The target was the C-terminal domain-containing protein of the TetR/AcrR transcriptional regulator family from Lactobacillaceae, and the binder was a nanobody, numbered here sequentially along its chain. Every structure and binding outcome below was computed, and none was measured.

Target sequence: MKDYRYPDDLDKEIAAFFEFSAEQGEAYDRITVSAGDSSYTGIRREMINEVMHKTWGQSPSFNLMSDWQKQVLFTFVESTGLDIYRAWVLSDKKEPLEQVIKQAQSLMTGGIK

Starting nanobody: QVKLQESGGGLVQPGGSLRLSCASSVPVSSLLLTGWYRQAPGKQRELVAGILRKGLTLYADSVKGRFTISRDDAKNTVFLQMNSLTTEDTAVYYCNAVDYEDYELYNYWGQGTQVTVSS

In silico complex, binder last:
């Protein structure tokens, strides 16, 4: 099992995703919560790609991944990371960001117990 | 109501450059997203580039590294610098703005400007 490689800095890059997302402000947030309008799906995808590029794209571990490993990671972040972020925005950001990050890290890297 | 006016389209040879401009009737700093879409004959309109209120830029994969979006808030204008153009970039380019009102996102569109890349 440990013979298979995946990034050791995954926890750090998950945190970077949430921190960078939270820095974008109202426009990013309102676009993320407008999930019911399919005309904005492409915009949300490109927003996630850009956030991933600005956070994970600087990581040496990420840049050594195969194209398939990168695709799996982007799919996972887009399907899970963005939805966690969106849920946090919809909750009026009641939980501290640090707690949201810890919970996301636990689920996305360690799985459900 | 947001009104958008494009300029700068035209005919260019492969490898050439064009700069598109989009003037807005309202401060571009007040819009959630401003940017550019394009539509080639027989294809769906697709996002080319966008810029969020705080300056995060978005690009379609097909234009990354070749196109640069920028904004001049003092002139209420958004620009698209298009370099290393190919025939695949031939399309009508539309300026787009997104705003938020009454819990809905609203799109505003310019009339479009033709970009033709051919030898």
């Amino acid at each position: 099992m440990k013979d298979y490689r995946y990034p050791d800095d995954l926890d750090k890059e998950i945190a970077a995703f949430f921190e960078f997302s939270a820095e974008q402000g109202e426009a990013y947030d309102r676009i993320t919560v407008s999930a019911g309008d399919s005309s904005y799906t492409g915009i949300r995808r490109e927003m996630i790609n850009e956030v991933m590029h600005k956070t994970w794209g600087q990581s040496p571990s990420f840049n050594l991944m195969s194209d398939w490993q990168k695709q799996v990671l982007f799919t996972f972040v887009e399907s899970t990371g963005l939805d966690i972020y969106r849920a946090w925005v919809l909750s009026d950001k009641k939980e501290p960001l640090e707690q949201v990050i810890k919970q996301a890290q636990s689920l996305m890297t360690g799985g459900i117990k | 109501q947001v009104k958008l006016q494009e300029s700068g389209g035209g005919l260019v040879q492969p490898g050439g450059s064009l700069r598109l401009s989009c003037a807005s009737s309202v401060p571009v700093s007040s819009l959630l997203l401003t940017g550019w879409y394009r539509q080639a004959p027989g294809k769906q309109r697709e996002l080319v580039a966008g810029i969020l209120r705080k300056g995060l830029t978005l690009y379609a994969d097909s234009v990354k590294g070749r196109f640069t979006i920028s904004r001049d808030d003092a002139k209420n204008t958004v620009f698209l610098q298009m370099n290393s153009l190919t025939t695949e970039d031939t399309a009508v380019y539309y300026c787009n703005a997104v705003d938020y009102e009454d819990y809905e996102l609203y799109n505003y569109w310019g009339q479009g400007t033709q970009v033709t890349v051919s030898s």

The starting design sat against a largely helical surface. In CDR1, L32 met target A27 and R30, while L33 met I31 and I43. In CDR2, L52 rested on target A27, Y28 and M47, L56 on F20 and Q24, and L58 on E46 and M47. CDR3 gathered V98, L105 and N107 around target Y40 and laid Y100 against R30. From the framework, L47 and D61 lay near target E46, and K64 formed a salt bridge with E50. Each variant was built on, and compared with, the best design so far, called the reference.

The first variant combined R53->L, Y59->S and N107->M. R53 had formed a salt bridge with target E26, Y59 had grazed E46 and E50, and N107 had hydrogen-bonded to Y40. Predicted affinity increased, and this became the reference. M107 lay against target S39 and Y40, L53 and S59 made only glancing contacts, and binder L32 gained E26. Nonpolar contact may have outweighed the lost polar bonds, though no single substitution can take the credit.

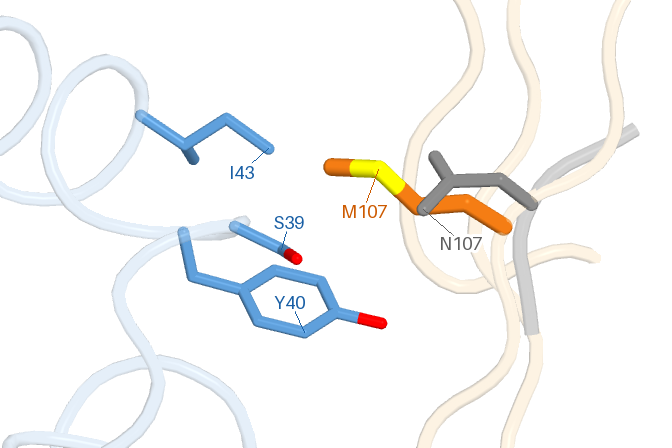
N107->M beside target S39, Y40 and I43, with the old side chain gray, the new one orange and target residues blue. Here and below, any dashes link polar atoms that lie close in one sampled model; the text follows the consensus of the predictions, so the two can differ.

Next came L53->S and M107->W, replacing a light touch on target A27 and the contact with S39 and Y40. For predicted binding, the pair was very harmful. No reliable complex emerged, so the idea that tryptophan was too bulky beside Y40 remained a guess.

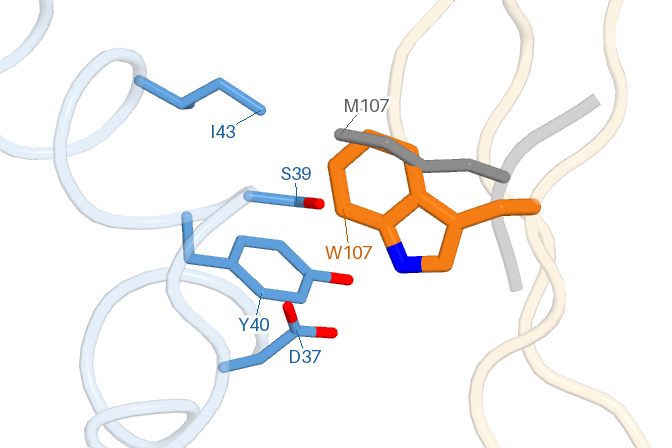
M107->W with target D37, S39, Y40 and I43.

L52->K and L56->H changed the leucine on target A27, Y28 and M47 and the one on F20, Q24 and E50. Relative to the reference, computed binding deteriorated sharply. The variant could not be placed with confidence. A charged lysine and a polar histidine were probably poor partners for this largely nonpolar patch.

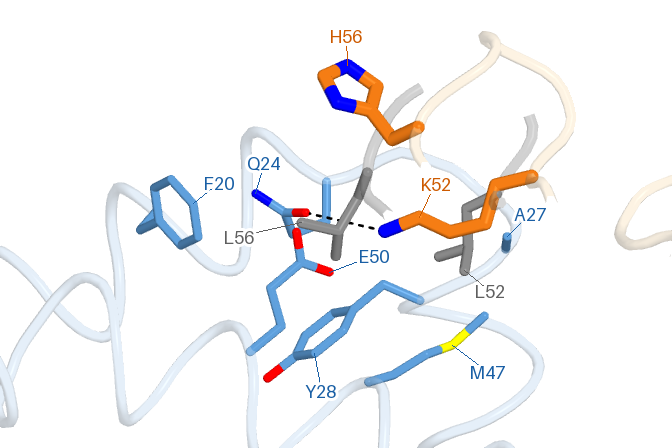
L52->K and L56->H with target F20, Q24, A27, Y28, M47 and E50.

L32->E altered the residue against target E26, A27 and R30, while L52->T altered the one against A27, Y28 and M47. The variant performed far worse than the reference in the prediction. E32 kept only A27, with no salt bridge to R30, and T52 merely brushed M47. Threonine seemed too short to fill the leucine's place, and E32 may have been repelled by target E26.

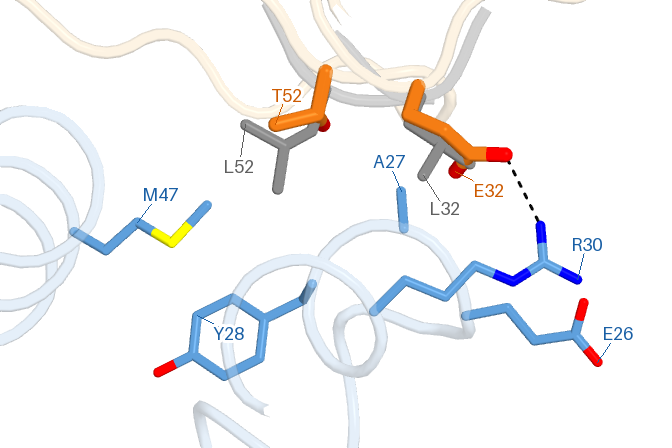
L32->E and L52->T with target E26, A27, Y28, R30 and M47.

L32->F and L53->W put aromatic rings where leucines had met target E26, A27 and R30 and skimmed A27, respectively. Next to the reference, this variant was predicted to bind worse. F32 reached target A27, Y28, I31 and M47, while W53 grazed Q24. Binder Y100 and L105 gained contacts, but L52 lost A27 and Y28 and L56 lost Q24, suggesting that the added bulk displaced useful neighbors.

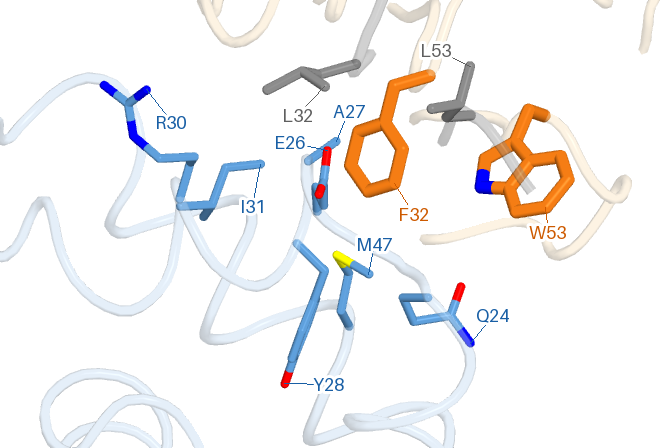
L32->F and L53->W with target Q24, E26, A27, Y28, R30, I31 and M47.

L33->F and Y106->F changed a residue resting on target I43 and one at the fringe of Y40. Given both, the binder was expected to bind better, and they were carried forward into a new reference. F33 still met I43, and F106 still only skimmed Y40. The contacts did not explain the gain.

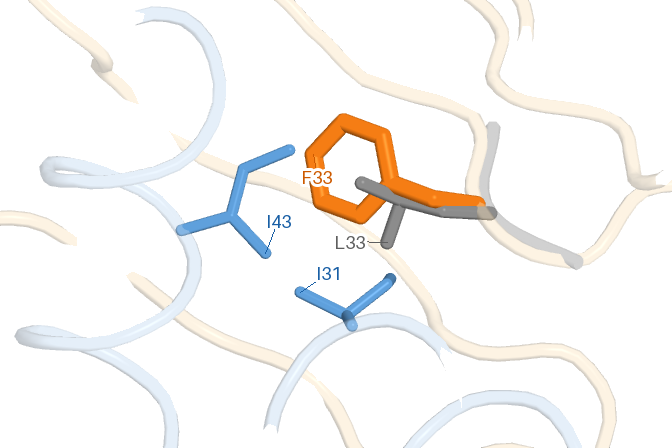
L33->F with target I31 and I43.

L58->P and L105->E replaced the leucine on target E46, M47 and E50 and the one on R30, I31 and Y40. Predicted affinity decreased greatly, and no dependable binding mode was found. Proline may have distorted the CDR2 backbone, while glutamate brought charge to a partly hydrophobic site.

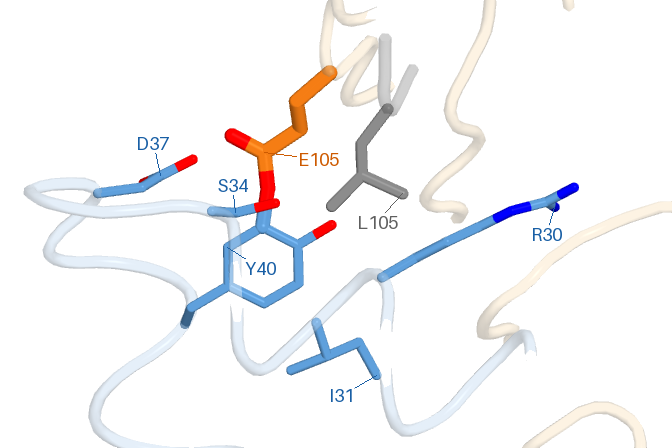
L105->E with target R30, I31, S34, D37 and Y40.

The next variant carried L53->V, T57->A and L58->N. L53 and T57 had lightly touched target A27 and E50, respectively, whereas L58 had leaned on E46, M47 and E50. For modelled binding, the set was very harmful. The placement was uncertain, but losing leucine's nonpolar contact with M47 was a plausible cause.

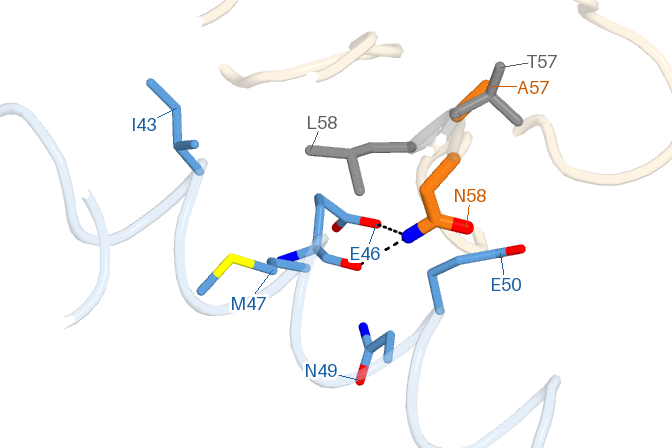
L58->N and T57->A with target I43, E46, M47, N49 and E50.

L52->N, L58->R and V98->T made polar both leucines flanking target M47, along with the valine against Y40. Predicted binding fell far below that of the reference, with no trustworthy complex. Arginine might in principle pair with target E46 or E50, but any such benefit apparently could not offset the loss of so much hydrophobic surface.

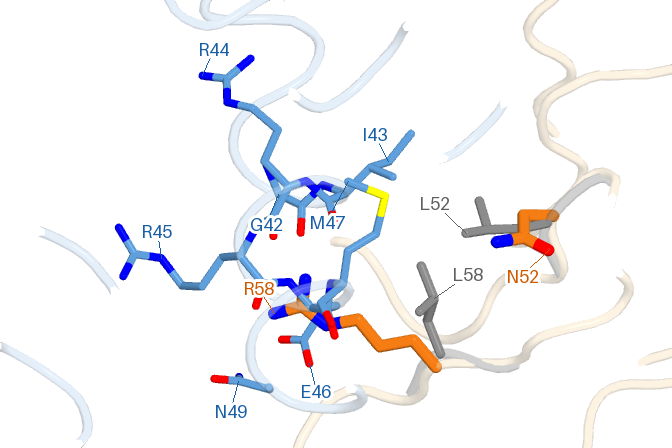
L58->R and L52->N, superimposed on the earlier design's pose, with target G42, I43, R44, R45, E46, M47 and N49.

V98->L, Y100->K and L105->G reworked CDR3, where V98 had met target Y40, Y100 had lain against and hydrogen-bonded to R30, and L105 had touched R30, I31 and Y40. The variant performed worse than the reference in the model. L98 kept Y40, but K100 and G105 offered only backbone hydrogen bonds, to R30 and Y40. Binder L52 lost M47 and M107 lost S39. New contacts from binder F33, Y37 and L47 apparently did not repay the missing side-chain packing.

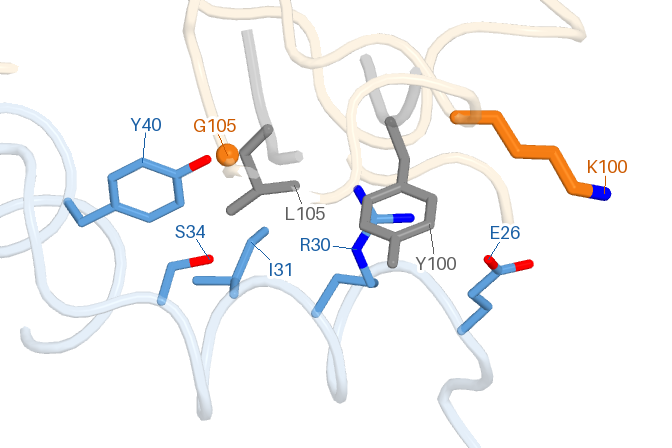
L105->G and Y100->K with target E26, R30, I31, S34 and Y40.

K54->Y and F106->L changed binder residues at the rim, the first grazing target E23 and Q24 and the second Y40. Next to the reference, the variant was predicted to bind worse. Both new residues stayed peripheral, Y54 near Q24 and E26 and L106 near Y40. Binder L105 gained a backbone hydrogen bond to Y40, while L32 lost E26. Removing a positive charge near target glutamates may have mattered.

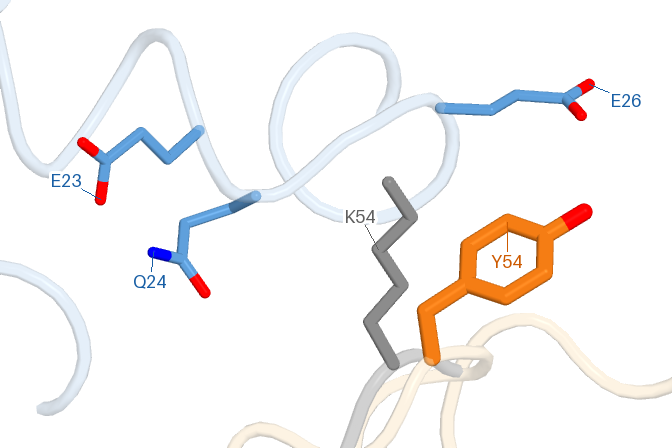
Binder K54->Y with target E23, Q24 and E26.

L53->I, N96->Y and V98->A replaced light contacts with target A27 and I43 and a firmer one with Y40. With these substitutions, the binder was expected to bind far worse. No convincing complex was obtained. Tyrosine might have crowded I43, or alanine left a gap beside Y40.

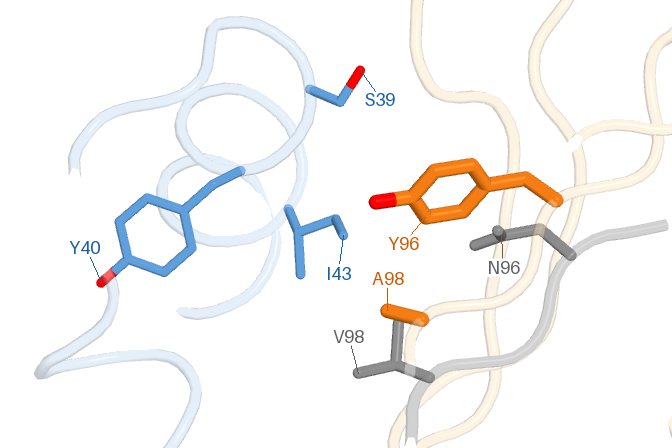
N96->Y and V98->A with target S39, Y40 and I43.

L56->G, S59->Y and M107->E followed. L56 had covered target F20 and Q24, S59 had brushed E46 and E50, and M107 had met S39 and Y40. Computed affinity decreased steeply, and the binder found no reliable position. Restoring the original tyrosine at 59 seemed a less likely cause than removing the side chain at 56 or introducing charge at 107.

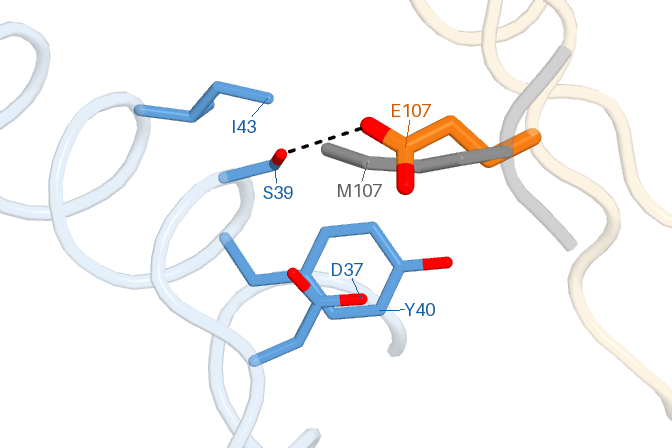
M107->E with target D37, S39, Y40 and I43.

M107->E was then paired with Y100->I, changing the contact with target S39 and Y40 and the ring that hydrogen-bonded to R30. For predicted binding, this was very harmful, and the placement was again uncertain. Isoleucine cannot form a side-chain hydrogen bond, and glutamate may have suited the surface of Y40 poorly.

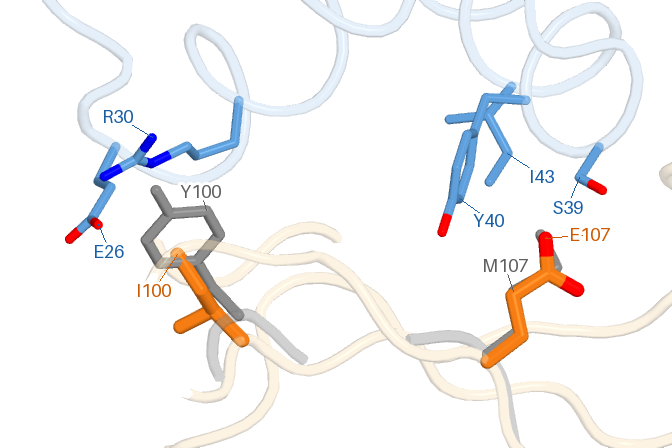
M107->E and Y100->I with target E26, R30, S39, Y40 and I43.

F33->Y added a hydroxyl to the ring on target I43, and L56->I reshaped the residue on F20 and Q24. Relative to the reference, modelled binding deteriorated greatly. Y33 kept I43, I56 kept F20 but traded Q24 for E50, and binder L52 lost Y28. These shifts seemed small for such a drop, though they hinted that exact shape mattered.

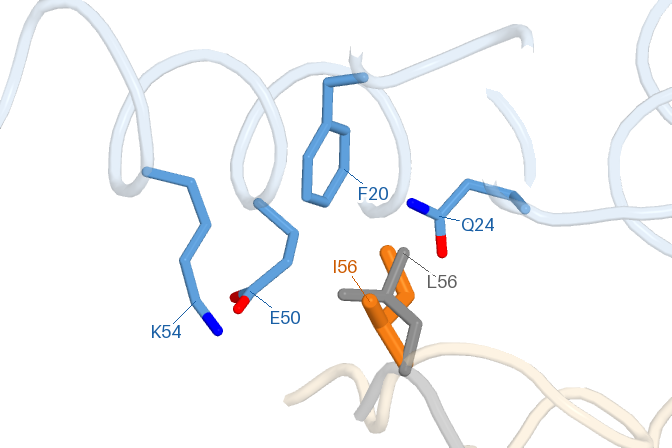
L56->I with target F20, Q24, E50 and K54.

L56->M and L105->Y lengthened the residue on target F20 and Q24 and enlarged the one on R30, I31 and Y40. The variant was predicted to perform far worse than the reference. M56 spread to Y28, M47 and E50, while Y105 exchanged I31 for S34 and hydrogen-bonded to the R30 backbone. However, binder L32 lost E26, L52 lost A27 and L58 lost E50, so the new contacts may have come at the expense of the overall fit.

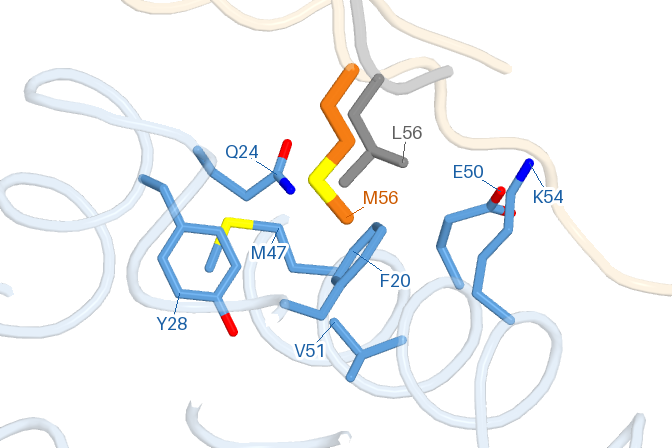
L56->M with target F20, Q24, Y28, M47, E50, V51 and K54.

T57->H and L105->E changed a residue skimming target E50 and the leucine on R30, I31 and Y40. Next to the reference, the variant was computed to bind worse. H57 remained marginal, E105 formed a salt bridge with R30 but gave up I31 and Y40, and binder L32 lost E26. The charge pair probably did not replace the leucine's packing. The milder loss than with L58->P suggested that proline had contributed to that earlier drop.

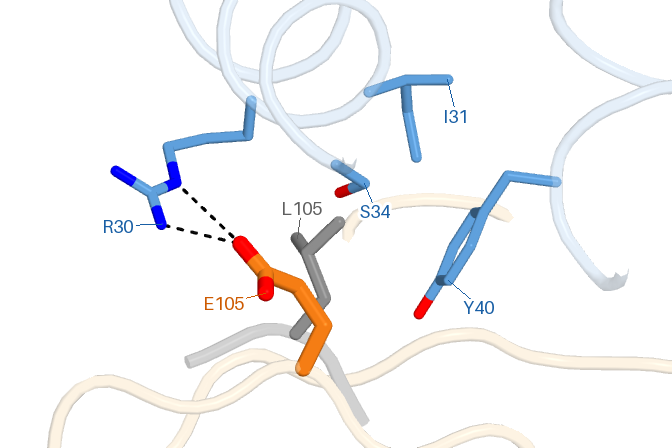
L105->E with target R30, I31, S34 and Y40.

F33->L, V98->L and L105->I exchanged hydrophobic residues that had touched, respectively, target I43, Y40, and the cluster of R30, I31 and Y40. Given these, the binder was expected to bind far worse. L33 moved to I31, L98 spanned I31, Y40 and I43, and I105 lost I31 while making a backbone hydrogen bond to Y40. Binder L32 lost E26 and L58 lost E50. Hydrophobicity alone apparently did not preserve the fit.

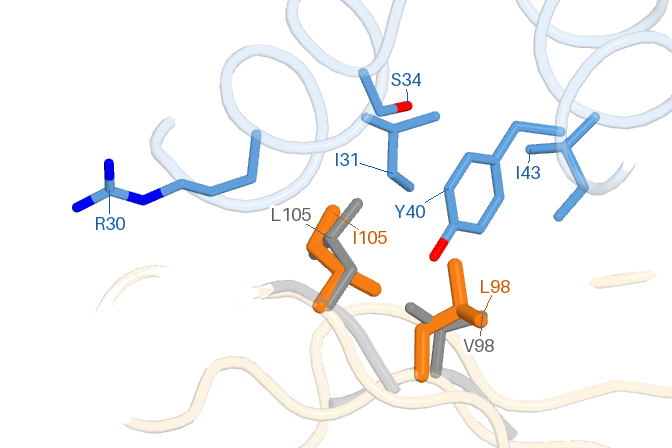
L105->I and V98->L with target R30, I31, S34, Y40 and I43.

The best design overall carried L33->F, R53->L, Y59->S, Y106->F and N107->M. It was predicted to bind far better than the start, with moderate confidence in its modelled interface.

Final nanobody: QVKLQESGGGLVQPGGSLRLSCASSVPVSSLLFTGWYRQAPGKQRELVAGILLKGLTLSADSVKGRFTISRDDAKNTVFLQMNSLTTEDTAVYYCNAVDYEDYELFMYWGQGTQVTVSS

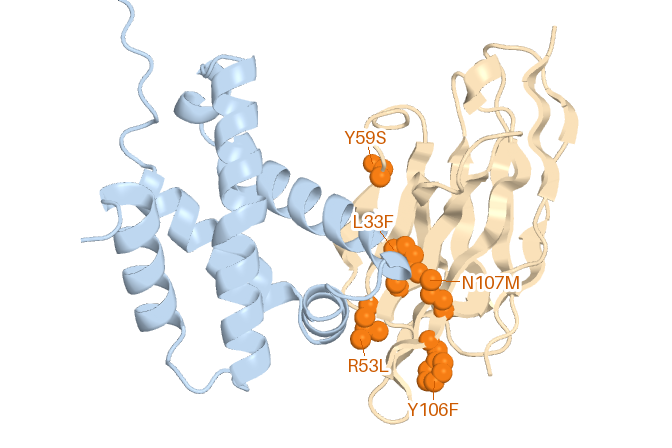
The final complex, with the target pale blue, the binder pale orange and side chains differing from the start shown as orange spheres.

Because substitutions always came in groups, the preferences at individual positions remained inferences. The predictions favored closely fitted nonpolar side chains: binder L52, L56 and L58 over target F20, A27, Y28 and M47, L32 beside A27 and R30, F33 on I43, and V98, L105 and M107 around Y40. Polar support came from binder Y100 hydrogen-bonding to R30 and K64 pairing with E50, whereas the original salt bridge to E26 appeared dispensable. The predictions disfavored charged, polar or very small residues in place of the contacting leucines, glutamate or tryptophan at 107, and added bulk or altered branching that shifted neighboring contacts.